# Side-chain changes in a nanobody against an ArsR/SmtB regulator

The target was an ArsR/SmtB family transcription factor from Pseudonocardiaceae.

Target sequence: MRFLDVVHALSDPLRLGIVAALARTPDVPCGGFDLPVGKSASSRHFRILRESGVVRQWDEGTRRLNTLRKSECDRRFPGLLDLAILEGQPFRVDVTHHSAEASNYSR

Starting nanobody, numbered sequentially along the chain: QVQLVESGGGLVQAGGSLRLSCAASGFTGPISLDAWYRQAPGKEREWVAAITGLFGRTKYADSVKGRFTISRDNAKNTVYLQMNSLKPEDTAVYYCYVISTRSYWGQGTQVTVSA

Predicted starting complex, target first:
């Protein structure tokens, strides 16, 4: 996880909205986000977030799930992800509901 | 066991004020962010205000700027939402939201603003 990669990943209104959405609801498949862009643009946004280390992705059956690497981000860059989550609040990204229970962010 | 307890909701006339509280307990890690969301009948839950844990940075939805103030008392582990100049469109269930090692939602408190 490199600082410049994280800053680049967070330097987009839609990716800030995705980060704020994942803070509210972890473990969301890529198809579970209601994004105002086409499939290829959406895939690029998730790739940028994953390659920066901000988001962890894993496959579960036919779905690719996303969650924040919040513990690692907080350890490496104290306060950075929290500020991004704050600043992402106005960029509303809705998600399809999966679980109502609290869950841990990725380590 | 983490608990979030909202209070301070009620019925108020337009132009009036209310102060919501969210008392948090049982966290094993630092609080990263506190926020208030609200949900009016037939609408989706929407963000209202947030404050970061470490540096106390605040941000507000455009619809409440200048009328609402979020604050936190770290000694009491309590976040507040001071709501002034209330309007009927502020009527909703207000939810406390906290990020620590994971995210947590409160049960909600009803705010009703009559014309």
């Amino acid at each position: 996880m490199r600082f410049l990669d994280v800053v680049h990943a967070l330097s987009d209104p839609l990716r800030l909205g995705i980060v704020a959405a994942l803070a509210r609801t972890p473990d969301v498949p890529c198809g579970g986000f209601d994004l105002p862009v086409g499939k290829s643009a959406s895939s690029r946004h998730f790739r940028i977030l994953r390659e920066s280390g901000v988001v962890r992705q894993w496959d579960e059956g036919t779905r690719r799930l996303n969650t924040l690497r919040k513990s690692e981000c907080d350890r490496r860059f104290p306060g950075l992800l929290d500020l991004a989550i704050l600043e992402g609040q106005p960029f509303r990204v809705d998600v399809t509901h999966h679980s109502a229970e609290a869950s841990n962010y990725s380590r | 066991q983490v608990q979030l307890v909202e209070s301070g909701g009620g019925l108020v006339q337009a132009g009036g004020s209310l102060r919501l509280s969210c008392a948090a307990s049982g966290f094993t890690g630092p609080i990263s962010l506190d926020a208030w969301y609200r949900q009016a009948p037939g609408k989706e839950r929407e963000w209202v205000a947030a404050i970061t844990g470490l540096f106390g940075r605040t941000k507000y939805a455009d619809s409440v700027k200048g009328r609402f103030t979020i604050s936190r008392d770290n000694a009491k582990n309590t976040v507040y939402l001071q709501m002034n100049s209330l309007k009927p469109e502020d009527t909703a269930v207000y939810y406390c939201y906290v990020i620590s090692t994971r995210s947590y939602w409160g049960q909600g408190t009803q705010v009703t603003v009559s014309a």

Binding was never measured; all structures and outcomes described here are computed predictions.

## T101S

T101, in the binder's CDR3, grazed target N104 and Y105. In a word, the predicted effect of T101S was neutral. Serine still brushed target Y105, and the missing methyl group apparently mattered little. The starting design remained the template.

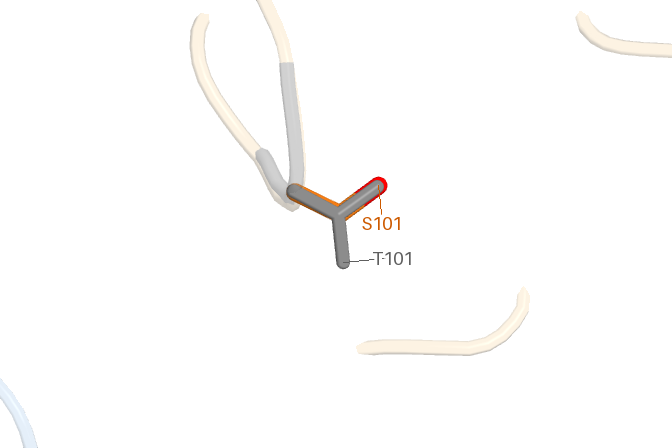
T101S, with the old side chain gray and the new one orange; no target residues, blue in the other close-ups, are near enough to appear. Here and below, any dashes link polar atoms that lie close in one sampled model; some don't hold up in repeat predictions, and the text doesn't count them.

## Y97D/S103G

In CDR3, Y97 packed against target R24 and hydrogen-bonded to the backbone of A23 and R24, while S103 bonded to the A23 backbone. Applied to this binder, Y97D/S103G was predicted to be highly detrimental. No reliable binding pose emerged, perhaps because two neighboring anchors were removed together. The mutant was discarded.

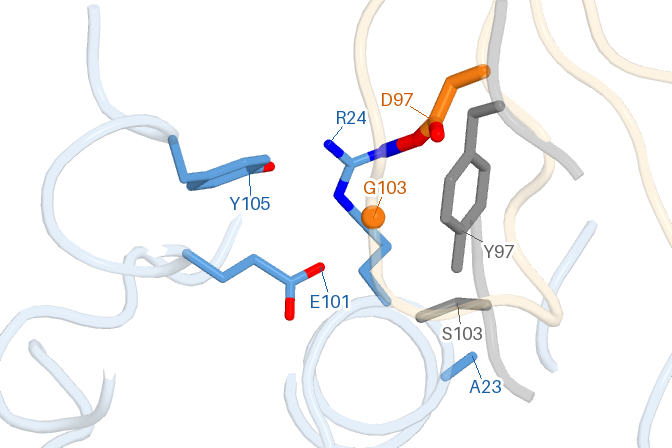
Y97D/S103G beside target A23, R24, E101 and Y105.

## I99L

I99, in CDR3, lay against target K70, I85 and Y105. I99L pushed predicted binding sharply upward, and this mutant became the template. Leucine retained the K70 and I85 contacts. Binder L33 gained packing on target I85 and binder S103 on target R24, although Y97 lost its bond to the R24 backbone. Moving the side-chain branch farther from the main chain may have let CDR3 settle more favorably.

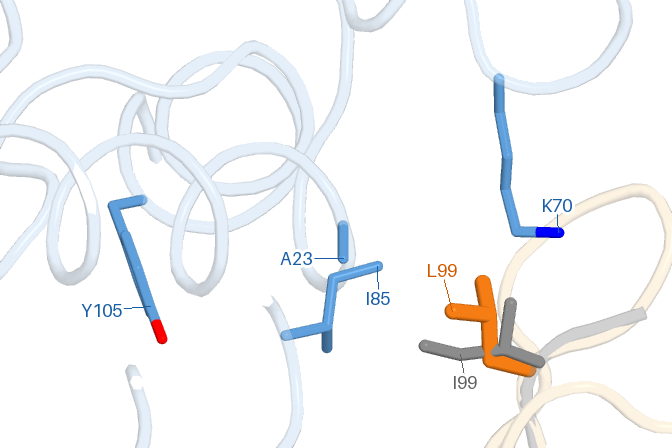
I99L with target A23, K70, I85 and Y105.

## S32A

S32, in CDR1, hydrogen-bonded to target K70 and D82. According to the model, S32A probably impaired recognition severely, and it was rejected. Alanine made only glancing contact with either residue. The hydroxyl, able to both accept and donate hydrogen bonds, likely suited this oppositely charged pair.

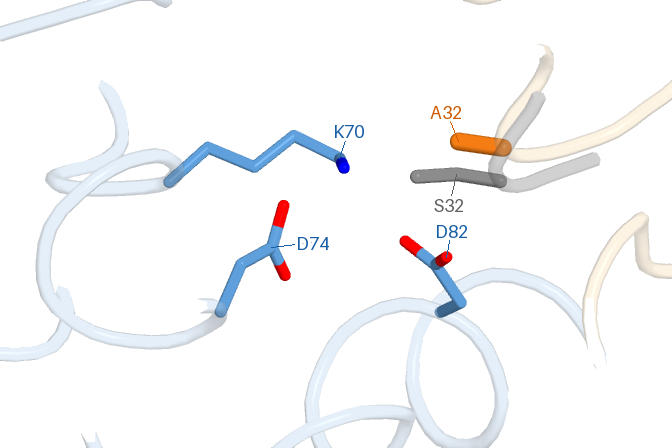
S32A near target K70, D74 and D82.

## R57Y

R57, in CDR2, only brushed target L86. R57Y did essentially nothing to predicted binding, so the template stood. Tyrosine packed against target L83, but this added hydrophobic contact brought no evident benefit.

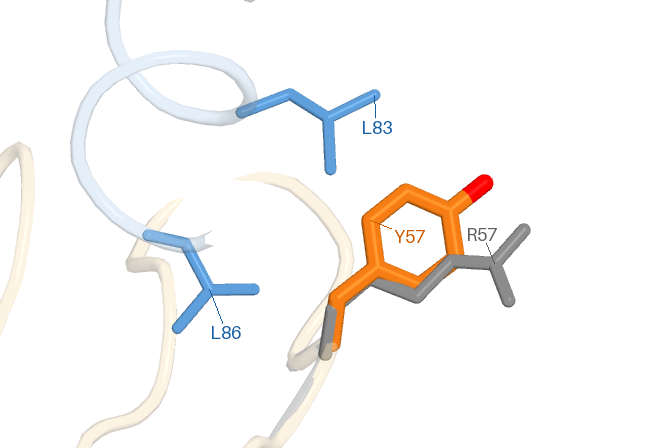
R57Y with target L83 and L86.

## I51V/Y97N

I51, in CDR2, grazed target L86, and Y97 packed on target R24 while bonding to the A23 backbone. With I51V/Y97N, the binder was predicted to rank below the template, which was retained. Valine preserved the marginal contact, whereas asparagine lost the bond and scarcely reached R24. Binder S103 gained a bond to the target R24 backbone. Loss of the aromatic ring was the likelier cause, though neither change was tested alone.

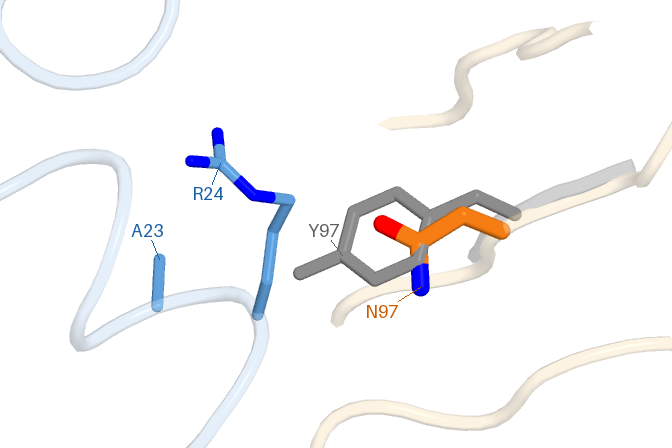
Y97N beside target A23 and R24.

## I51E/F55G

In CDR2, I51 had marginal contact with target L86, and F55 had no persistent target contact. The modelled result of I51E/F55G was, in a word, better, and both changes entered the template. Glutamate still only grazed L86, glycine made no lasting contact, and binder L99 lost its packing on target I85. The contacts did not explain the gain, which could not be assigned to either change.

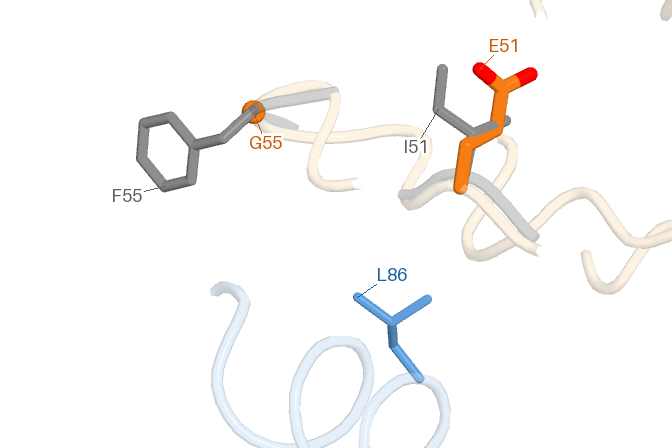
I51E/F55G with target L86.

## L99R

L99 rested against target K70. In this binder, L99R was predicted to be strongly detrimental and was not kept. Arginine formed salt bridges with target D74 and D82 and packed on I85, but brought its positive charge close to K70. Binder S32 lost its bond to target K70, L33 its packing on target L86, and framework Y37 its bond to target R24. Repulsion and disruption of these contacts probably outweighed the salt bridges.

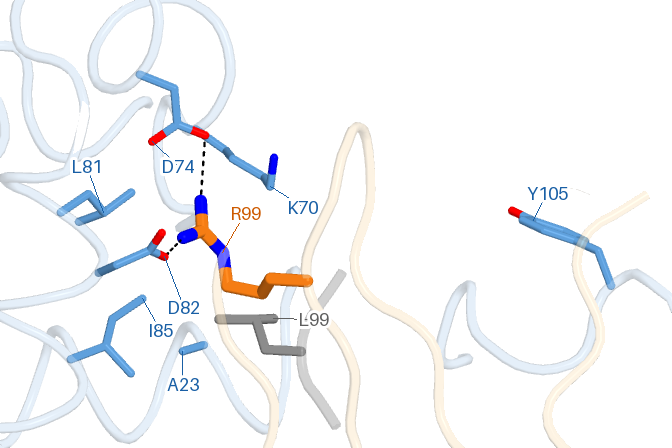
L99R among target K70, D74, D82 and I85.

## T52R

T52, in CDR2, packed against target L86. T52R moved predicted binding downward, and threonine was retained. Arginine still packed on L86, and binder R57 joined it there, but framework E44 lost its packing on target R92. A long, charged side chain may have suited this hydrophobic spot less well, although the contacts offered no clear explanation.

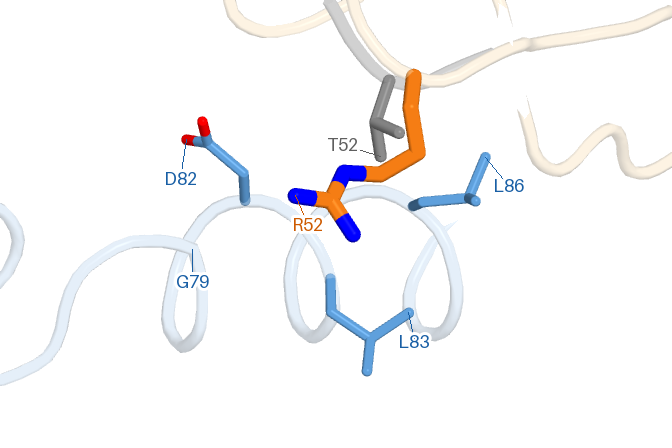
T52R near target G79, D82, L83 and L86.

## T52K/R102A

T52 lay on target L86, while R102, in CDR3, grazed target A102. The model indicated that T52K/R102A probably impaired recognition, and the mutant was dropped. Lysine packed on target D82 instead of L86, and alanine merely brushed target S103 and Y105. As with T52R, a long basic residue may have fitted poorly at position 52, but R102A could also have contributed.

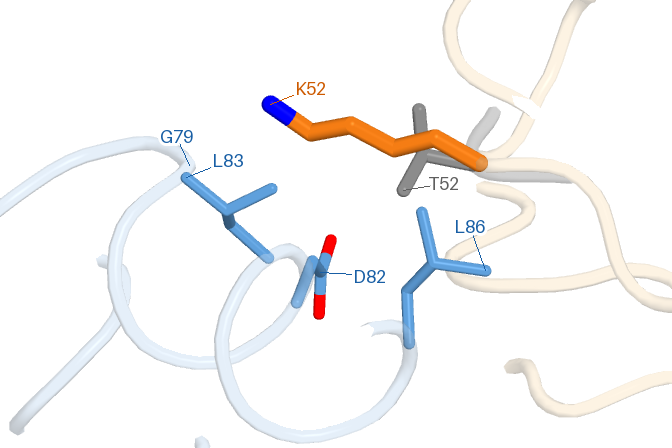
T52K near target G79, D82, L83 and L86.

## T101V

T101 lightly touched target N104. Relative to the template, T101V made essentially no difference to predicted binding and was not adopted. Valine had no lasting target contact, suggesting that the hydroxyl here was dispensable.

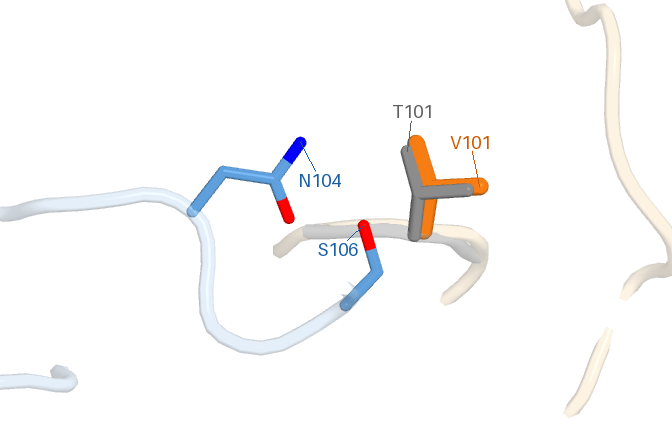
T101V with target N104 and S106.

## A50L/R102W

A50, in CDR2, brushed target L86 and Q89, and R102 grazed target A102. With A50L/R102W, the binder ranked far below the template in the predictions and was discarded. The model could not place it reliably on the target. Either bulky replacement might have crowded the interface, but their effects were not separated.

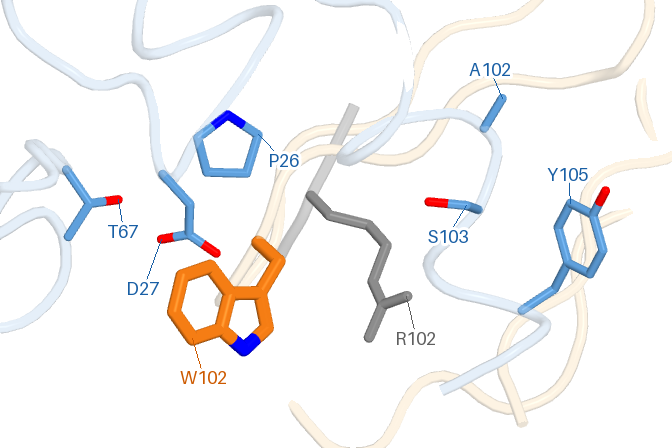
R102W with target P26, D27, A102, S103 and Y105.

## Y97I/S103Y

Y97 and S103 both packed on target R24 and bonded to the A23 backbone, with S103 also bonding to that of R24. The predicted outcome of Y97I/S103Y was much worse, and the template was kept. Isoleucine hardly reached R24, while the new tyrosine packed on A23 and R24 without hydrogen bonds. Packing alone apparently could not replace the two well-placed hydroxyls.

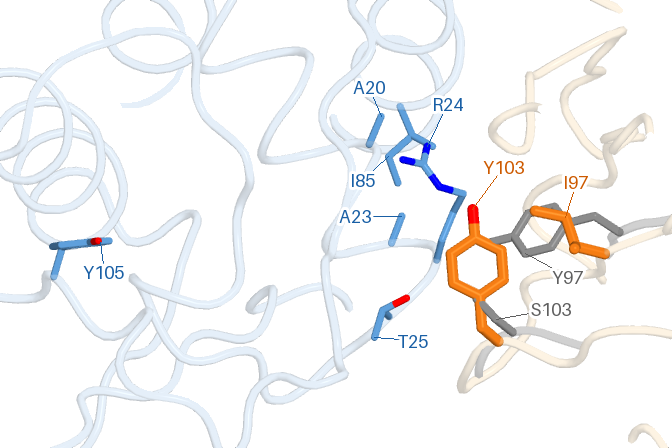
Y97I/S103Y beside target A20, A23, R24 and T25.

## R57K/T101V

R57 skimmed target L83, L86 and E87, and T101 grazed target N104. R57K/T101V was predicted to be neutral for binding, so neither change was carried forward. Lysine brushed only L86 and valine again made no stable contact, consistent with both positions being peripheral.

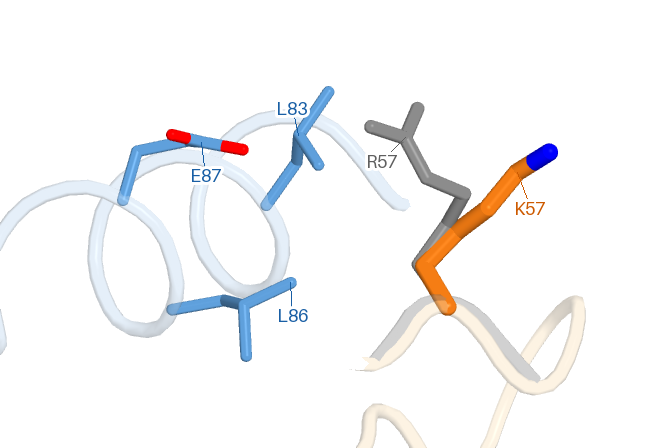
R57K near target L83, L86 and E87.

## L33Q/L54Y

L33, in CDR1, packed against target I85 and L86, while L54, in CDR2, grazed target G79. L33Q/L54Y pushed predicted binding downward and was rejected. Glutamine exchanged that packing for a hydrogen bond to target Q89, and tyrosine found no steady partner. Leaving the hydrophobic patch less covered was a plausible cause, although L33Q was not tested alone.

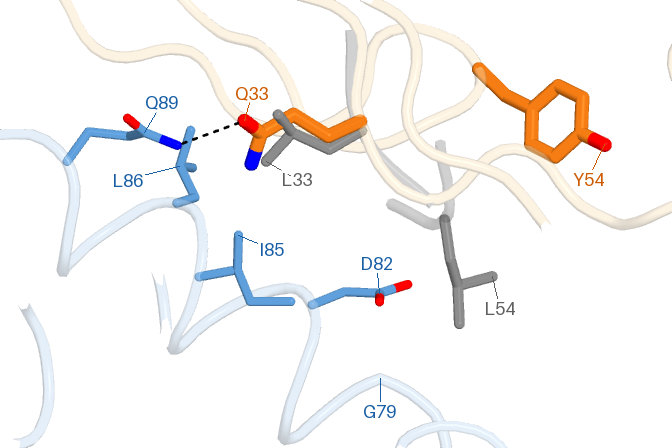
L33Q/L54Y with target G79, D82, I85, L86 and Q89.

## L99I

L99 packed on target K70, and L99I restored the starting residue. By the model's account, this probably impaired recognition greatly, so leucine stayed. Isoleucine contacted target K70 and I85, and binder Y97 regained its bond to the target R24 backbone, but binder S103 lost its packing on R24. The reversal mirrored I99L, suggesting that side-chain shape mattered more than added contacts.

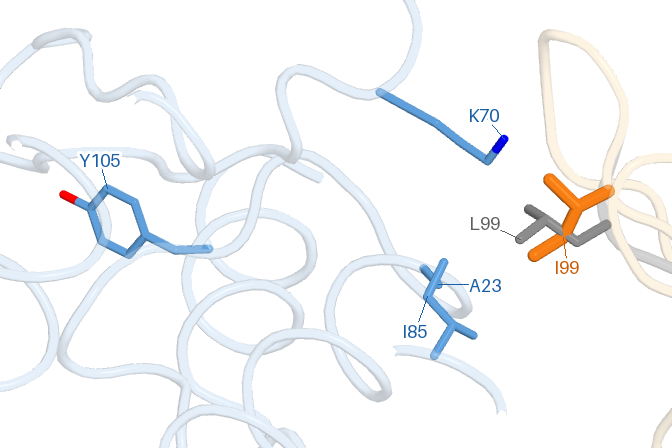
L99I with target A23, K70, I85 and Y105.

## Final design

The best design carried I51E/F55G/I99L. It was predicted to bind far better than the starting nanobody, with a confidently modelled interface.

Final sequence: QVQLVESGGGLVQAGGSLRLSCAASGFTGPISLDAWYRQAPGKEREWVAAETGLGGRTKYADSVKGRFTISRDNAKNTVYLQMNSLKPEDTAVYYCYVLSTRSYWGQGTQVTVSA

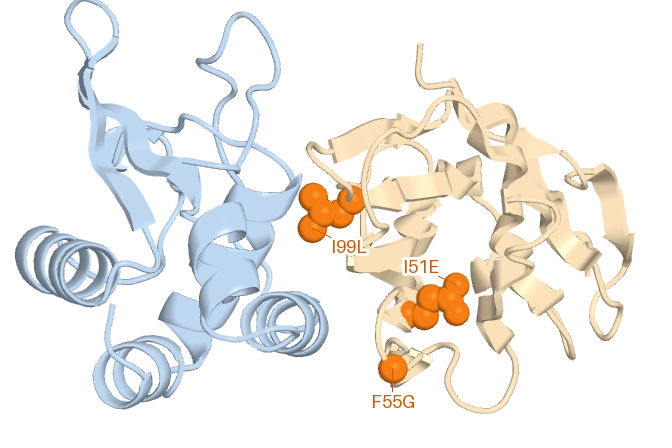
The final complex, with the target pale blue, the binder pale orange and side chains differing from the start as orange spheres.

## What the predictions favored

Around target K70 and D82, the predictions favored a serine hydroxyl at binder position 32 and leucine at 99, rather than isoleucine or arginine. At target A23 and R24, they favored binder Y97 and S103, which combined packing with hydrogen bonds to the backbone, although these were only replaced in double mutants. The hydrophobic patch at target I85 and L86 appeared to suit leucine at binder position 33 and compact threonine at 52.

Binder Y37, E44, W47, K59 and W105 were never varied. They completed the interface at target R24, L86, Q89, P90 and R92, with K59 forming a salt bridge to target E87. Binder positions 57 and 101 tolerated the changes tried, and I51E/F55G was favored as a pair for unclear reasons.

The predictions argued against long basic residues at binder positions 52 and 99, added bulk at 50 and 102 together, and giving up established packing or hydrogen bonds for new contacts.